Client: How can a minibinder grip a surface that mixes exposed strand backbone, aromatic rings and charged groups? The target is Leucine-rich repeat-containing protein 51 from Macrosiphum euphorbiae.

Target sequence: MESMWPLPSSLQEFYGVSDRMLGVPAKRHGRYKTASMFLSNNRLTGGLNDIRLLVDKLLWQPNALCWLDLSHNQLTDLSDELLGFPNLSKLYLHHNRLASLCAVERLNRLPKLRSVTLQNNPVAEYHGYRTAVLSVLKRITRLDFVSVTESERCLLPPIALESFIKNYLMRQKS

Starting binder: MDILVFGPDDVELSEESLEKLRSDNITYDEFVDVLKENGFADEFVKYFGKKFKEDGPEYIKDFLLDQRA

Predicted structure:
Amino acid sequence: MESMWPLPSSLQEFYGVSDRMLGVPAKRHGRYKTASMFLSNNRLTGGLNDIRLLVDKLLWQPNALCWLDLSHNQLTDLSDELLGFPNLSKLYLHHNRLASLCAVERLNRLPKLRSVTLQNNPVAEYHGYRTAVLSVLKRITRLDFVSVTESERCLLPPIALESFIKNYLMRQKS
Amino acid sequence: MDILVFGPDDVELSEESLEKLRSDNITYDEFVDVLKENGFADEFVKYFGKKFKEDGPEYIKDFLLDQRA
């Protein structure tokens, strides 16, 4: 609904959006024909409640979005709006303020997600972080720019890891 | 602060340039030179030069190499 500000004004106010495009892709009817968006260093906060509106405004084919760079922002959560991009393959979230795996777990519902970065977030300071992320993001093949090995997939003990995930999720409830 | 929107199909790098980008020892100056040699706009060069310094060459390699696939 319109719990958020009007798209042009509120997105520019919250995200610091610039109309200047570097290395500009082709346009059709005022929208860009690309599947990649780079929103790094835009002081984005909260949980990305406006990301769908921004993508709809900028891209000719929003559902073709496959690469989204949200690194170097101030995100504390990830809204379910990211699930509205069925072709998302690469999602960069490094250098944000994500503190729990609850926010990350929802990304397992993206069928084509293969590459994720989460380093330099509070959640990444947790001992066992890589193992925990790999347990909840079952399809990714790269985490923090490092390829996921078969050994890593095979060495995750279910009970101990479920305990870590449960404890992590319960600590993030306030 | 800028939104940079960049499609995989809008950039083709020479194999020579791709080999330079794959190097584990690529320097900032070499990276900038590759971008300039392939005709990237100055603002793009500045943006990804900053990303090279902030996140290292693996960010750029992942971006540029995967766009070929």

Consultant: It has to cover nonpolar patches while finding partners for the polar groups it buries. All structures and binding effects we discuss are computed, not measured.

Client: The first trial changes binder Leu4 to Ala and Phe48 to Leu.

Consultant: The pair is predicted to be harmless, without improving the working design. Ala4 keeps the backbone hydrogen bond to target Phe38, which needs no large side chain. Leu48 loses contact with that ring.

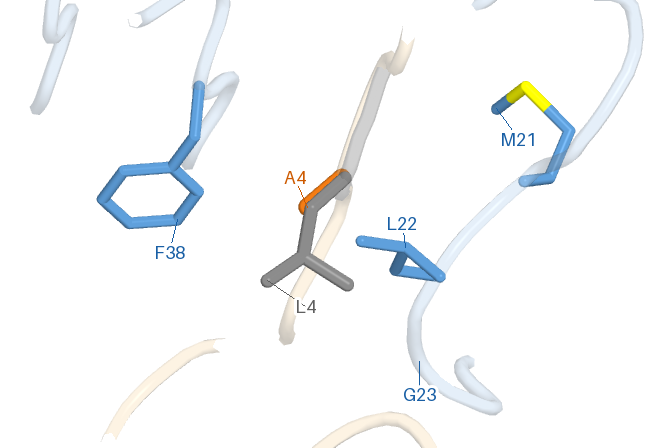
Leu4 to Ala near target Leu22 and Phe38, with the old side chain gray, the new orange and target residues blue. Each close-up shows one of several predicted models, with close polar atoms joined by dashes; only those that persist from model to model count as bonds in the text.

Client: What about Asp55 to Gln with Asp62 to Asn?

Consultant: Predicted binding is far weaker. Asp55 hydrogen-bonded to target His72 and His94, while Asp62 engaged target Lys90, Tyr92 and Arg142. The variant cannot be placed reliably, so neither new contacts nor the responsible substitution can be identified.

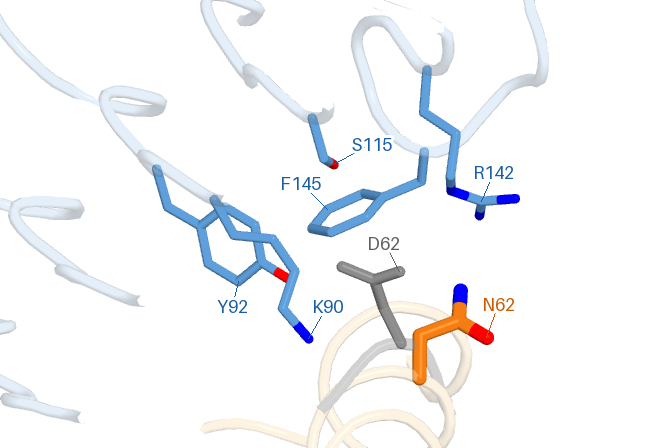
Asp62 to Asn, overlaid on the earlier pose, near target Lys90, Tyr92 and Arg142.

Client: And Leu4 to Val with Val5 to Tyr?

Consultant: Predicted affinity holds about level. The pose shifts: Tyr5 leaves the target patch of Tyr32, Thr34 and Met37 and takes over the backbone bond to Phe38, while Val4 meets target Phe14 and Leu39. Neither is kept.

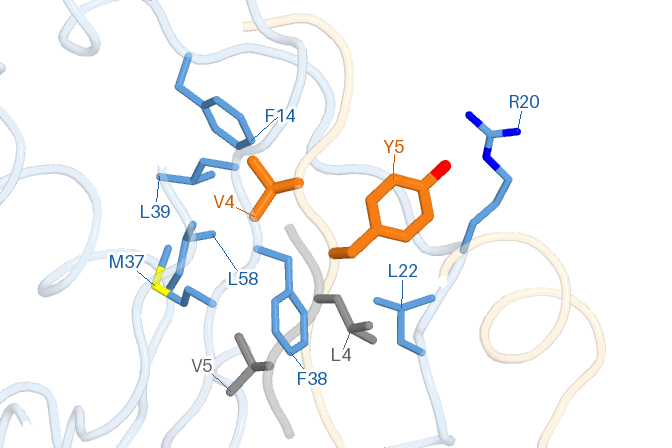
Val5 to Tyr and Leu4 to Val near target Phe14, Phe38 and Leu39, with the old binder overlaid on the new pose.

Client: Val5 to Met and Phe63 to Arg?

Consultant: They are neutral in silico and are not retained. Met5 still touches target Tyr32 and Thr34, though not Met37. Arg63 lies against target Phe38 and Trp67 as the ring did, plausibly because its flat guanidinium suits aromatic faces.

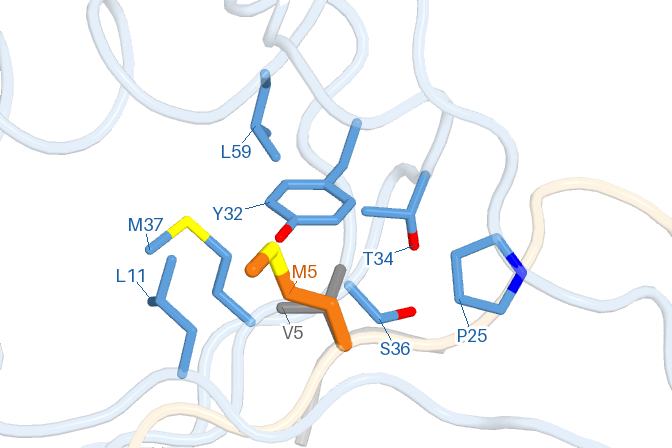
Val5 to Met near target Tyr32, Thr34 and Met37.

Client: Asp2 to Gly and Lys51 to Tyr?

Consultant: This variant is less likely to bind, by the model. Asp2 only grazed the target, whereas Lys51 hydrogen-bonded to target Ser40. Losing that bond or loosening the terminus with glycine could matter, but no dependable pose emerges.

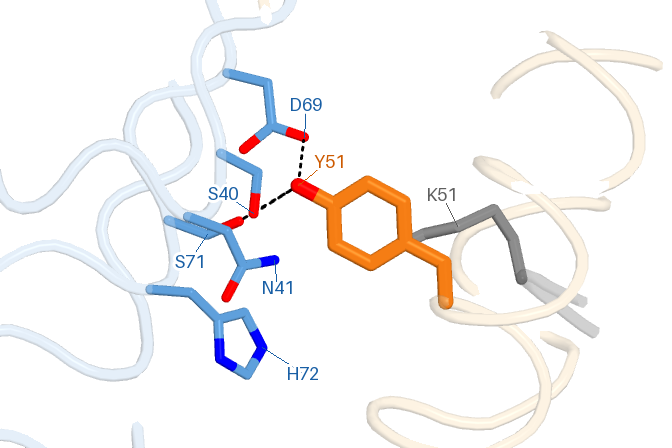
Lys51 to Tyr near target Ser40, Asp69 and Ser71.

Client: Leu4 to His and Asp66 to Glu?

Consultant: Predicted affinity increases, and this becomes the working design. His4 keeps the backbone bond to target Phe38 while giving up side-chain packing there. The longer Glu66 trades a salt bridge with target Lys90 for one with Arg142. Their contributions cannot be separated.

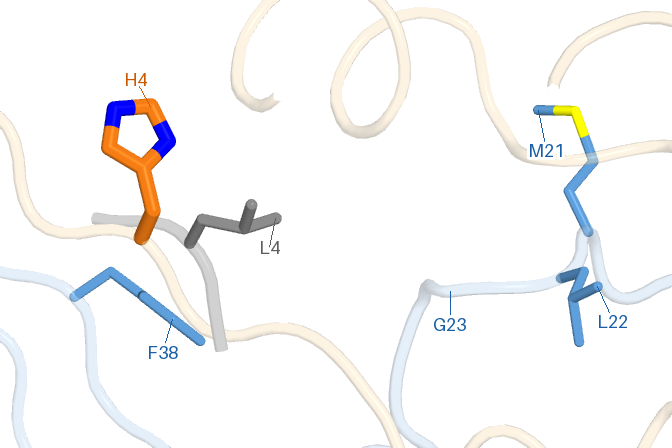
Leu4 to His near target Leu22 and Phe38.

Client: Val5 to Leu and Pro8 to Leu?

Consultant: The pair is predicted to be helpful, and both are carried forward. Leu5 retains target Tyr32 and Thr34, leaves Pro25, and reaches Met37 and Leu58, perhaps filling that nonpolar patch better. Position 8 has no lasting target contact either way, although removing proline could free the loop.

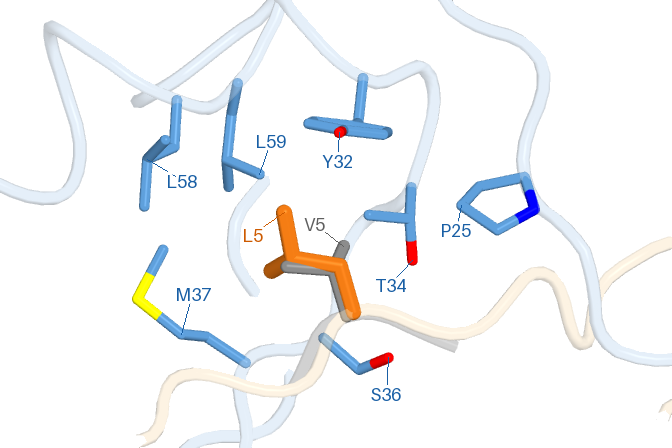
Val5 to Leu near target Tyr32, Thr34, Met37 and Leu58.

Client: Phe6 to Asn and Phe40 to Tyr?

Consultant: The variant underperforms badly in silico. Asn6 preserves the contacts with target Thr34 and Phe38, but Tyr40 loses target Leu22, and binder Gly39 and Ala41 lose their backbone bonds to it. Making these side chains more polar may unsettle that pairing.

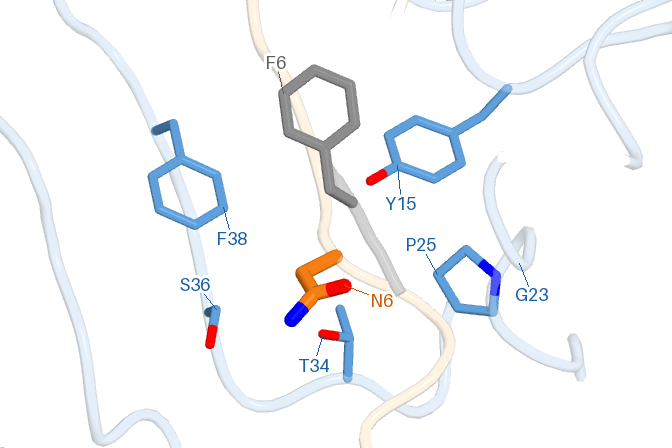
Phe6 to Asn near target Thr34, Ser36 and Phe38.

Client: Gly7 to Asn and Ala41 to Ser?

Consultant: Predicted binding is essentially unchanged, so the working design stands. Asn7 keeps the backbone bond to target Gly23 and adds contact with Pro25. Ser41, small like alanine, preserves the interactions with target Met21 and Leu22.

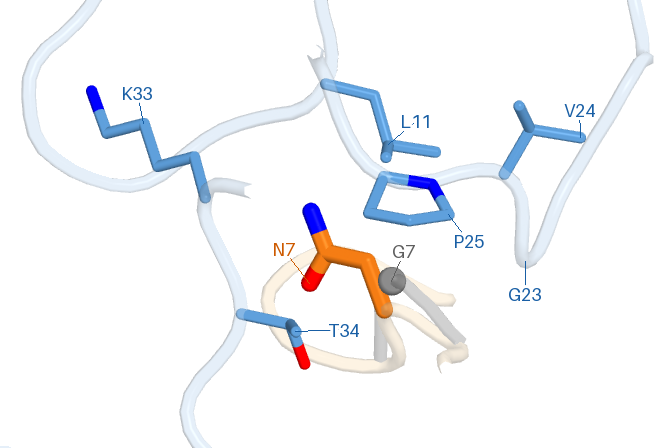
Gly7 to Asn near target Gly23, Val24 and Pro25.

Client: Asp55 to Glu and Gln67 to Asp?

Consultant: These are predicted to be harmless, but are not adopted. The longer carboxylate still hydrogen-bonds to target His72 and His94, though binder Glu54 loses its bond to target Asn41. Position 67 stays peripheral.

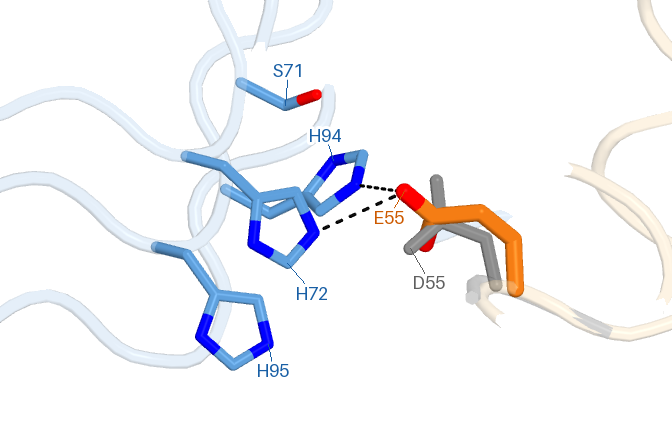
Asp55 to Glu near target His72 and His94.

Client: Lys51 to Glu and Glu58 to Leu?

Consultant: Predicted affinity decreases sharply. Lys51 hydrogen-bonded to target Ser40 and Ser71; Glu51 keeps only Ser40 and brings negative charge close to target Asp69. Repulsion is a plausible cause, though binder Leu58, touching target Phe145 as the glutamate did, may contribute.

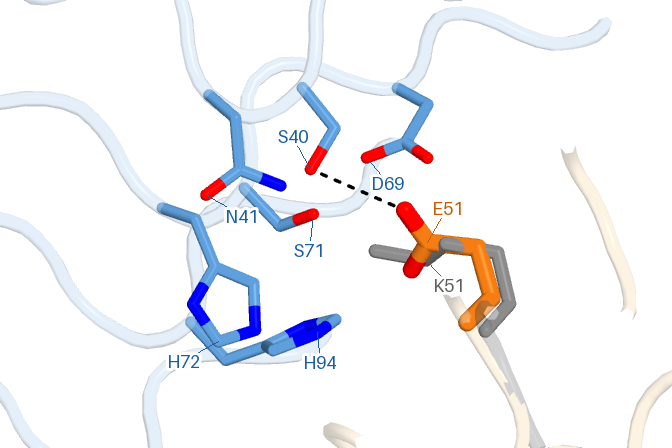
Lys51 to Glu near target Ser40, Asp69 and Ser71.

Client: Ile3 to Pro and Leu5 to Lys?

Consultant: The model finds this far less likely to bind. Ile3 nestled against target Leu39, Leu54 and Leu58, beside Leu5's patch. No reliable pose remains; presumably proline constrains the backbone, lysine resists burial, or both.

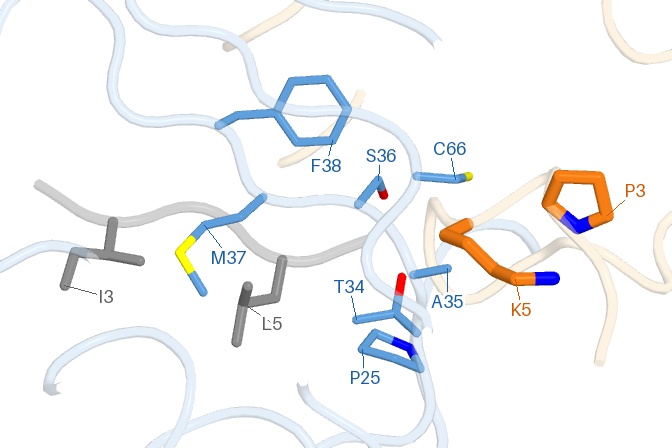
Leu5 to Lys and Ile3 to Pro, overlaid on the earlier pose, near target Thr34, Met37 and Phe38.

Client: Leu5 to Glu and Phe63 to Ile?

Consultant: Together they are predicted to be very harmful. Ile63 still meets target Trp67, but Glu5 loses all of leucine's contacts, the pose moves, and binder Ile3 leaves target Leu39. This again suggests that the patch disfavors charge.

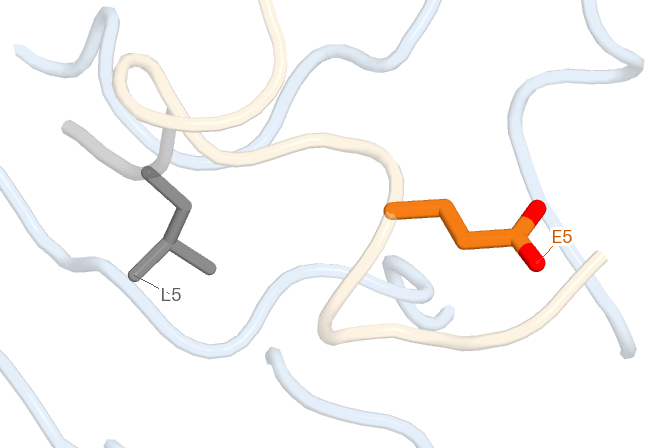
Leu5 to Glu, with the old binder overlaid on the new pose and no target residue close enough to draw.

Client: Gly7 to Gln and Lys50 to Thr?

Consultant: Predicted affinity stays about the same, and neither is kept. Gln7 maintains the backbone bond to target Gly23 and rests against Gly23 and Pro25. Thr50 loses only a glancing contact with target Asn41.

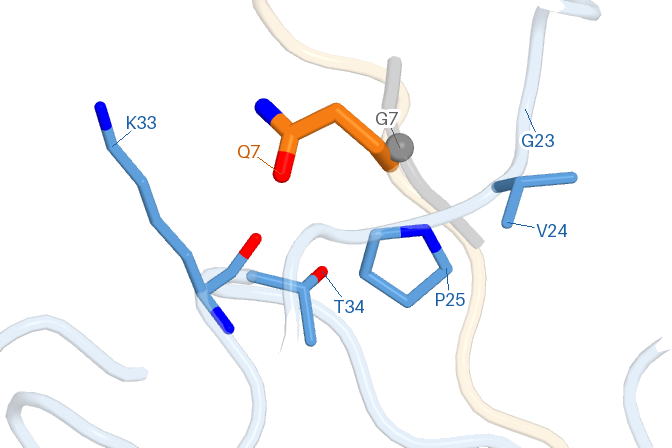
Gly7 to Gln near target Gly23 and Pro25.

Client: Gly7 to Asn and Asp62 to Arg?

Consultant: This outperforms the working design in silico and replaces it. Asn7 keeps its backbone bond and lies along target Gly23, Val24 and Pro25. Arg62 gives up the hydrogen bonds to target Lys90, Tyr92 and Ser115, and the salt bridge with Arg142, instead resting against Arg142 despite their like charges. Binder Tyr59 gains contact with target Phe38 and a backbone bond to Tyr92, but loses Phe145.

Arginines can stack, yet these contacts do not clearly explain the gain. The earlier neutral Asn7 variant points toward Arg62, but it also carried Ser41.

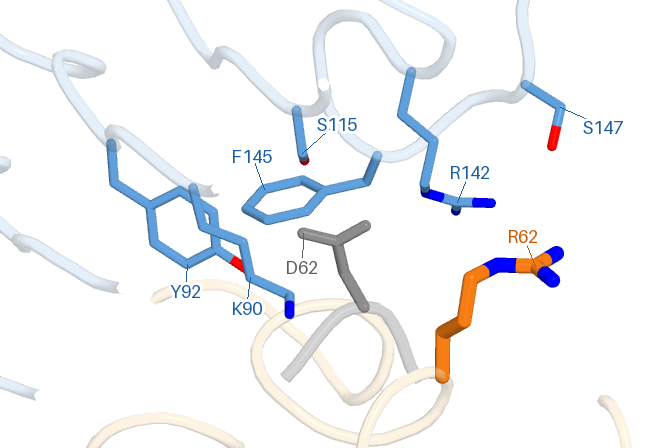
Asp62 to Arg near target Lys90, Tyr92 and Arg142.

Client: Which design is best overall?

Consultant: That last one, with far stronger predicted binding than the start and a confidently modelled interface. It carries His4, Leu5, Asn7, Leu8, Arg62 and Glu66.

Final binder: MDIHLFNLDDVELSEESLEKLRSDNITYDEFVDVLKENGFADEFVKYFGKKFKEDGPEYIKRFLLEQRA

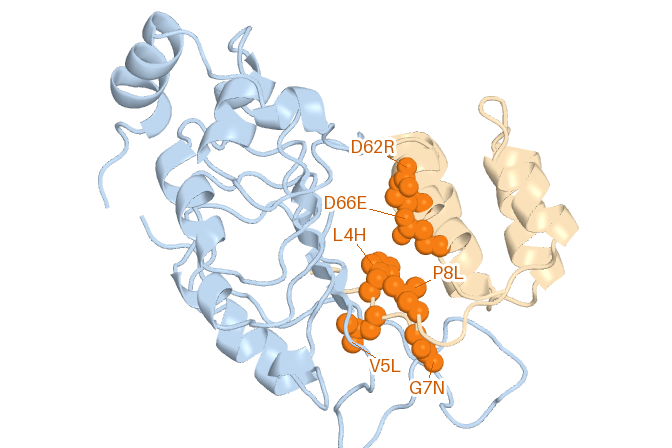
The final complex, with the target pale blue, the binder pale orange and side chains differing from the start as orange spheres.

Client: So what does this target want?

Consultant: The predictions favor nonpolar side chains at binder positions 3 and 5, against target Leu39, Leu54, Leu58, Tyr32 and Met37. Backbone bonds join binder position 4 to target Phe38, 7 to Gly23, and 39 and 41 to Leu22; positions 4 and 7 accept varied side chains.

On the helices, they favor Lys51 near target Ser40 and Asp69, and a carboxylate at 55 for target His72 and His94. Binder Tyr59 hydrogen-bonds to target Asp69, though it was never varied. Position 63 covers target Trp67 with phenylalanine or arginine, and 62 need not be acidic.

They disfavor charge at 5, proline at 3, acid at 51, and more polar replacements for Phe6 and Phe40. Each warning comes from paired substitutions, so individual blame remains an inference.